# Mutating a minibinder against acyl-CoA thioesterase

Target, acyl-CoA thioesterase: MSAYETEIQVRFGHVDPAGIVYFPRIYDYIHDVFEQVWEEHVGERYYDLLLEQKIAFPLVKADVDFRSPLRFGEVPSVLVTAFHLGRSSLGLRYVFKIGERVCVDARMTTVCVEADGMKSQEMPDAFRRRFEEILEPEETA

Starting minibinder, 93 residues: GFRREEHMRLGPEISIVLVLDLDDDGNITVIVDIRDGDRREVLRRVIGPDQTPDSFIVELRAALEDFGLDEGPDVMAFQIRMMNDLRIELANN

The site centres on a target strand, V60 to F66, which pairs with the binder's first strand through backbone hydrogen bonds. Target Y22, F23, P24 and Y27 form a ring-rich patch near one end, while target loops bearing P58, L59 and A115 to M118 lie near the other. The binder's second helix reaches both regions.

All structures and binding effects described here are computed, not measured. Each mutant is built on and compared with the working design, the best so far.

1. E71V leaves predicted binding about unchanged. In a binder loop, E71 rests against target Y22 and P24. Valine keeps both contacts and adds target F23, but the extra nonpolar contact brings no evident benefit, so E71 stays.

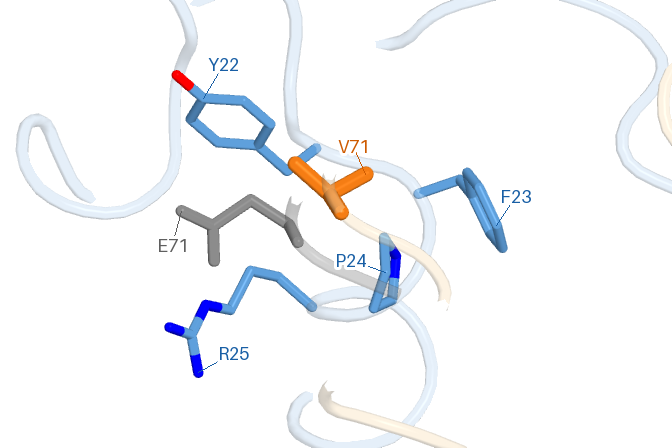
E71V beside target Y22, F23, P24 and R25, with the old side chain gray, the new one orange and target residues blue. In every panel, a dashed line is a polar contact in that particular model; the text follows the consensus of the predictions, so the two can differ.

2. With R4Q and F78R, predicted affinity rises. Glutamine preserves the hydrogen bond to the target L59 backbone, with less packing there. On the binder helix, F78 has no steady partner, whereas R78 forms a salt bridge with target D28. That charge pair is a plausible cause, though neither mutation is tested alone. Both enter the working design.

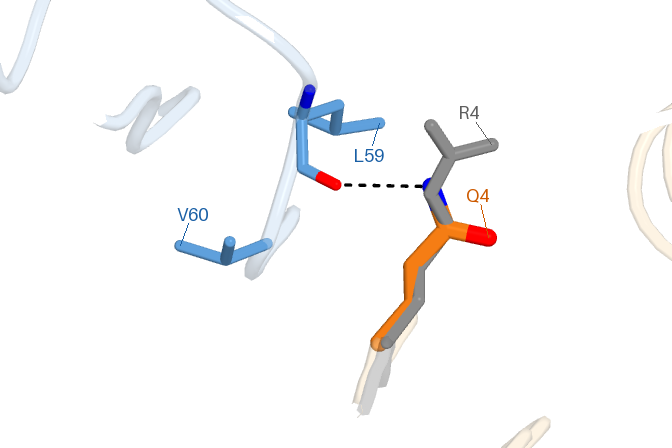
R4Q with target L59 and V60.

3. E71W and E89R together improve predicted binding. Neither glutamate holds a steady target contact in the current model. Tryptophan lies against target Y22, F23 and P24, and arginine hydrogen-bonds to the target A115 backbone. Binder R9 also trades contact with target D65 for a salt bridge to D63, while binder Q4 leaves target V60. The credit cannot be divided, and both mutations are kept.

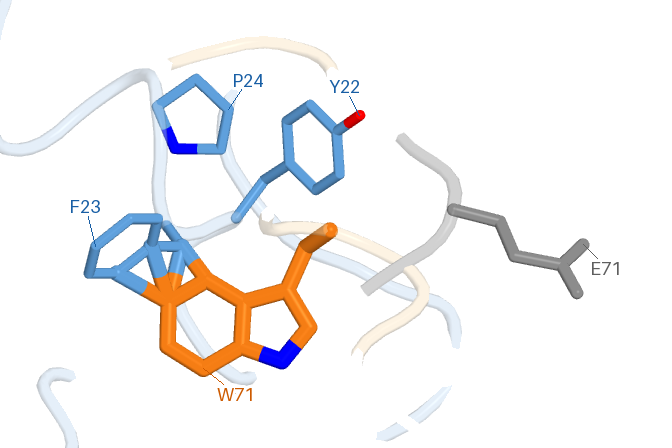
E71W near target Y22, F23 and P24, with the old binder laid onto the new pose.

4. V75M with R89K gives about the same predicted affinity. Methionine covers target P24 and Y27 as valine does. Lysine, another positively charged hydrogen-bond donor, retains the bond to target A115 and also touches D116. Neither is adopted.

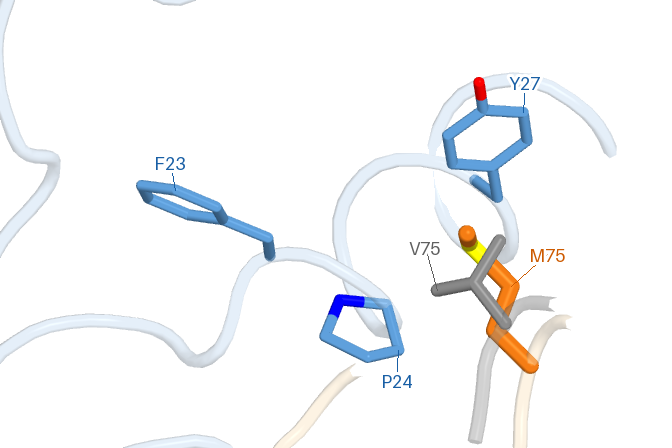
V75M beside target F23, P24 and Y27.

5. For R9K plus R78M, predicted binding is weaker. Lysine maintains strand pairing but loses the salt bridge to target D63, touching D65 instead, and neutral methionine gives up the bridge to target D28. Losing these acidic partners probably matters, although each mutation's share is unknown. Both arginines stay.

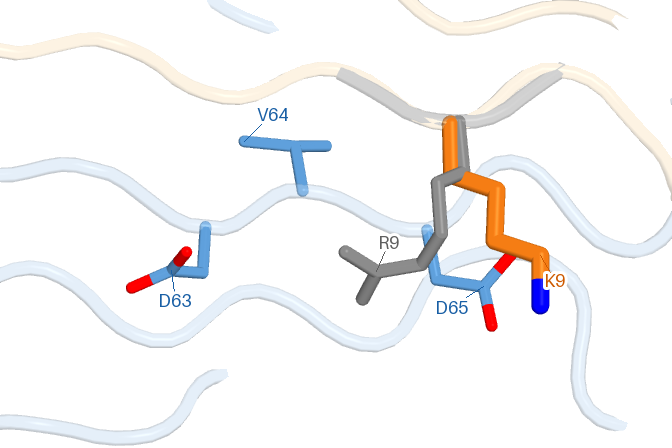
R9K alongside target D63, V64 and D65.

6. V75F increases predicted affinity. The target partners remain P24 and Y27, but an aromatic ring offers their rings a broader face than valine can, which may explain the gain. Binder E6 also acquires a hydrogen bond to target Y27. F75 is carried forward.

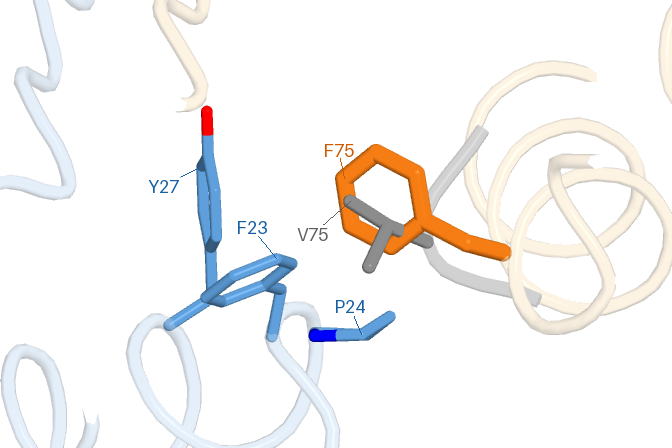
V75F with target F23, P24 and Y27.

7. When W71F is combined with F75M, predicted affinity falls. Position 71 still meets target F23 and P24, and position 75 still meets target P24 and Y27, but binder E6 loses its hydrogen bond. The new side chains may cover the patch less fully. Both are discarded.

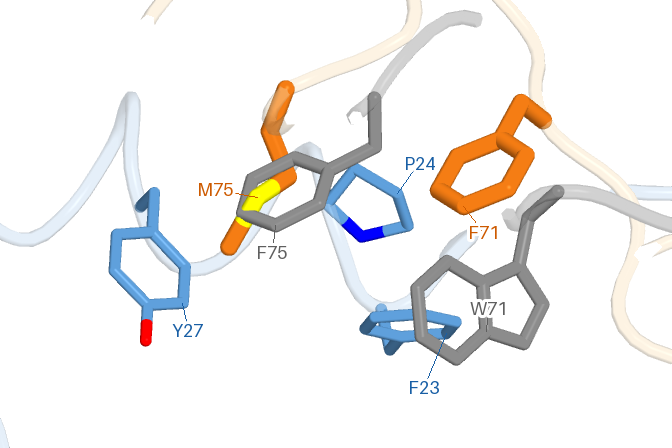
F75M and W71F near target F23, P24 and Y27.

8. E6F with G72A makes predicted binding stronger. Phenylalanine gives up the hydrogen bond to target Y27 but extends its packing from target A62 to L59, suggesting that a hydrophobic group suits this spot. Alanine has no steady target contact, though it generally supports a helix better than glycine. Elsewhere, binder H7 reaches target K61 and binder L90 leaves target M118. Either mutation could contribute, and both are retained.

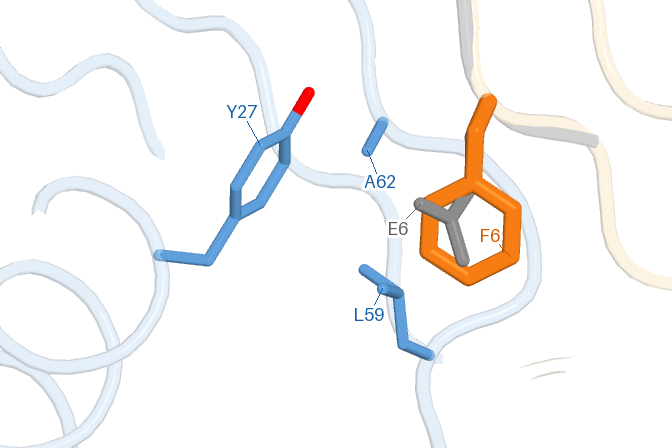
E6F among target Y27, L59 and A62.

9. After F6Y, predicted binding is essentially unchanged. Tyrosine keeps the contacts with target L59 and A62 and adds Y27. Either ring seems to serve, with no clear value in the hydroxyl, so F6 remains.

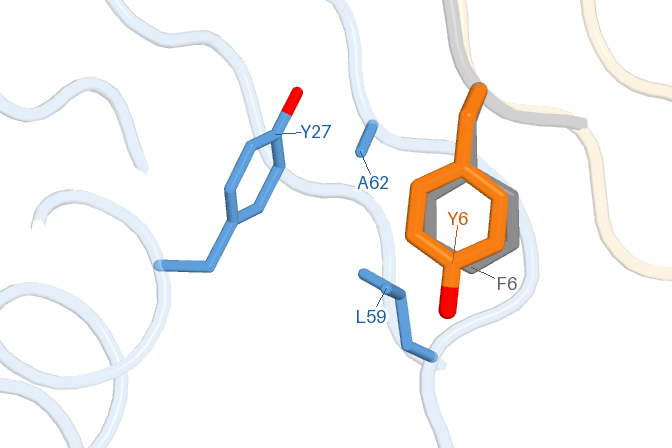
F6Y among target Y27, L59 and A62.

10. E5F reduces predicted binding. The backbone bonds to target V60 and A62 persist, and the ring settles against target K61, which loses its contact with binder H7. Glutamate may better complement that lysine's charge, even without a steady salt bridge. E5 stays.

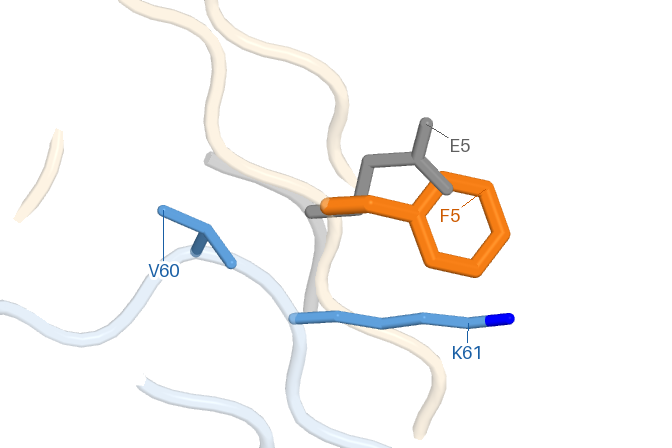
E5F beside target V60 and K61.

11. With F2Q, predicted affinity decreases. Phenylalanine nestles against target P58, V60 and M118, whereas glutamine offers only a hydrogen bond to the M118 backbone. This polar link apparently cannot replace the hydrophobic packing, and F2 is kept.

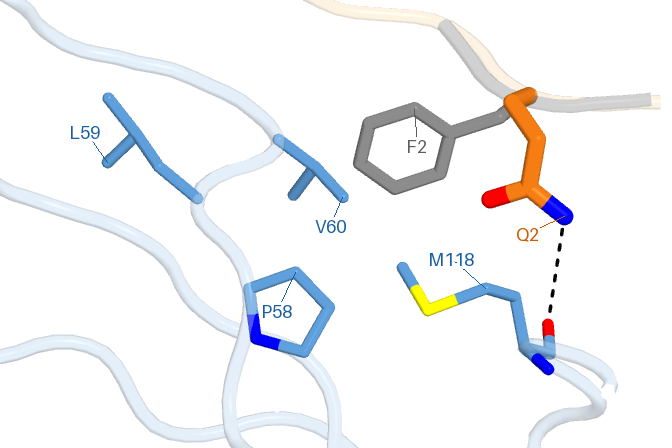
F2Q with target P58, L59, V60 and M118.

12. E5Y and F75L weaken predicted binding. Tyrosine takes over the contact with target K61 from binder H7, while leucine meets target P24 and Y27 without an aromatic face. A new salt bridge from binder R9 to target D65 evidently does not compensate, and the pair is dropped.

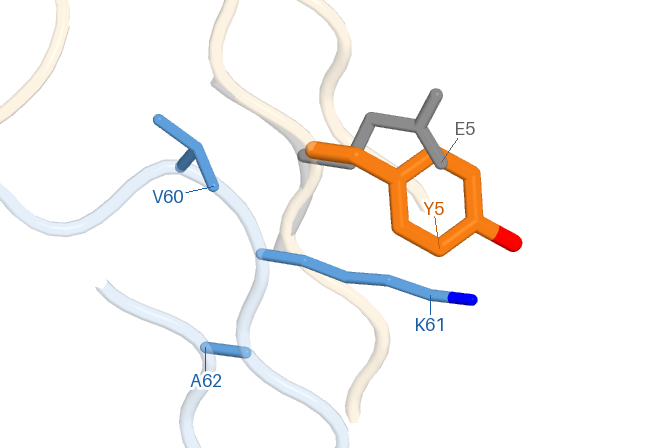
E5Y alongside target V60, K61 and A62.

13. With E5Y alone, predicted affinity falls, so the preceding loss need not come from F75L. Strand pairing survives, but target K61 again touches the ring instead of binder H7. Both aromatics tried here behave alike, and the working design keeps glutamate.

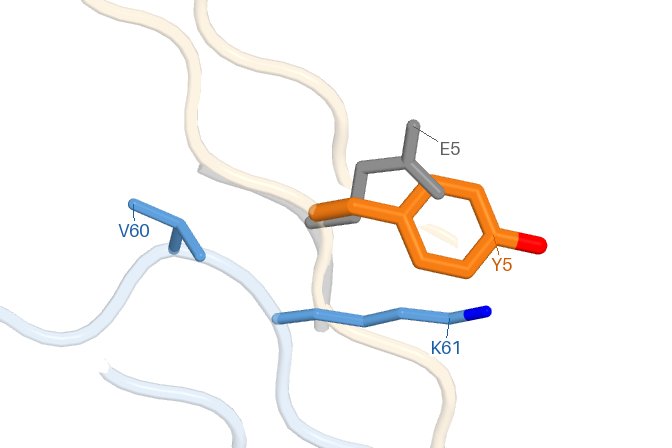
E5Y beside target V60 and K61.

14. W71E, a return to the starting residue, improves predicted binding. Tryptophan touches target F23 and P24; glutamate also reaches Y22 and hydrogen-bonds to the F23 backbone. Binder A72 now meets target F23 too. These gains seem to outweigh the like charge of nearby target D16, and E71 is adopted. Tryptophan may thus have been a passenger in mutant 3, although the surrounding sequence has since changed.

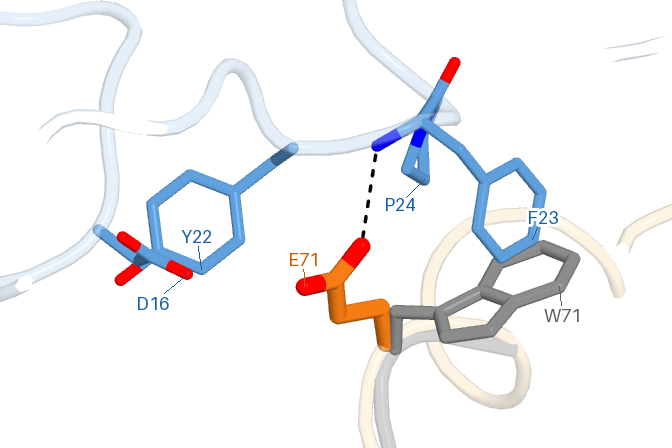
W71E with target D16, Y22, F23 and P24.

15. Pairing H7R with E71P lowers predicted affinity. Arginine keeps the strand bonds and contact with target D63, but target K61 now touches binder E5 instead. Proline meets only target P24 and cannot make glutamate's side-chain hydrogen bond. Either change could be responsible, and neither is kept.

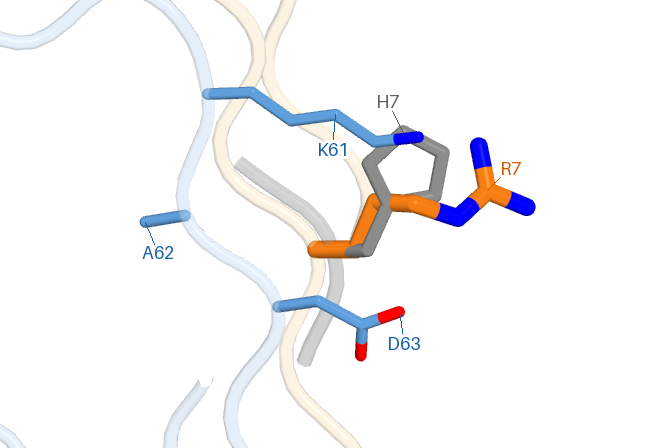
H7R alongside target K61, A62 and D63.

16. With F2D and F75M, predicted binding is far weaker. Short, charged aspartate loses the packing against target P58, V60 and M118, and binder L86 and L90 lose their contacts with target M118 and G117. Methionine still touches target P24 and Y27. The contacts and mutant 11 point toward position 2, but removing the F75 ring may add to the loss. Both phenylalanines stay.

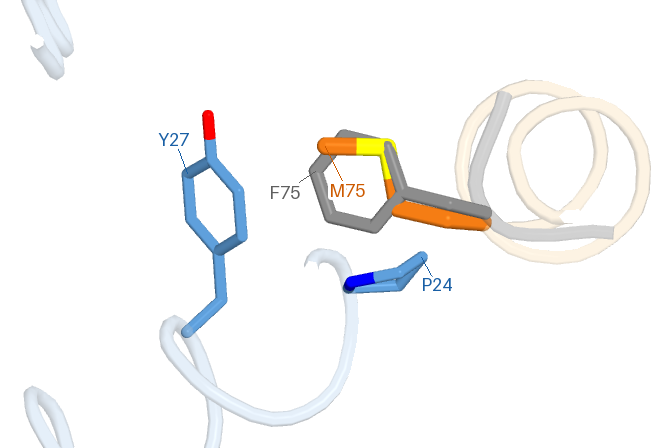
F75M beside target P24 and Y27.

17. R89Y plus N93R leaves predicted affinity roughly level. R89 hydrogen-bonds to the backbone of target A115 and D116, while tyrosine bonds only to D116 and leans against it. Position 93 exchanges its bond to target D116 for contact with G117. Packing may offset the lost hydrogen bonds, and the working design stands.

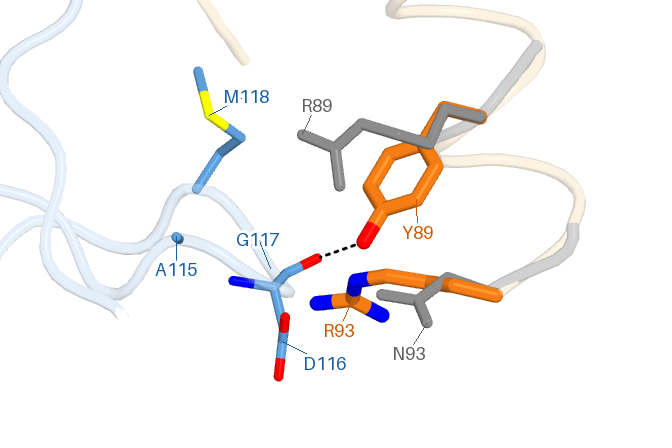
R89Y and N93R near target A115, D116, G117 and M118.

The best design overall is mutant 14: GFRQEFHMRLGPEISIVLVLDLDDDGNITVIVDIRDGDRREVLRRVIGPDQTPDSFIVELRAALEDFGLDEAPDFMARQIRMMNDLRIRLANN

It differs from the start by R4Q, E6F, G72A, V75F, F78R and E89R. Its predicted binding is far stronger, and its interface is modelled with confidence.

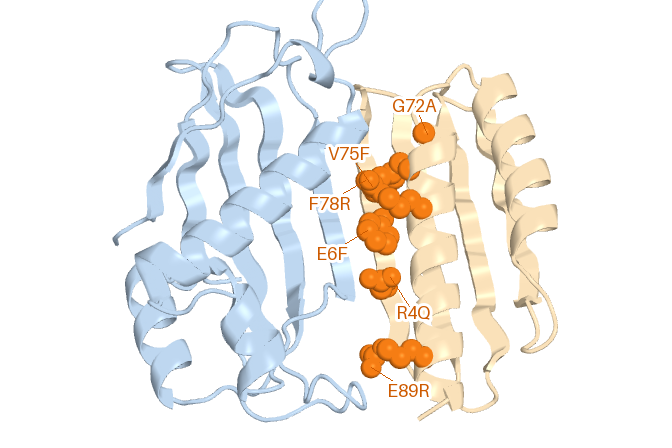
The final complex, with the target pale blue, the binder pale orange and side chains that differ from the start as orange spheres.

The predictions favor a binder strand paired with target V60 to F66 through the backbones of positions 5, 7 and 9, with hydrophobic packing around it. Binder F2 covers target P58, V60 and M118, phenylalanine or tyrosine at position 6 meets target L59 and A62, and binder F75 lies on target P24 and Y27. Binder M8 and L10 contact target F23 and F66, though neither is varied.

Among polar residues, the predictions favor glutamate at binder positions 5 and 71. Support for R78 opposite target D28, a hydrogen-bond donor at position 89 facing the target A115–D116 backbone, and binder Q4, H7, R9 and A72 comes only from paired mutations. The changes to avoid are a polar residue at position 2, an aromatic at 5 and tryptophan in place of E71. Less certainly, the same goes for proline at 71, removing the F75 ring or giving up the R78 salt bridge.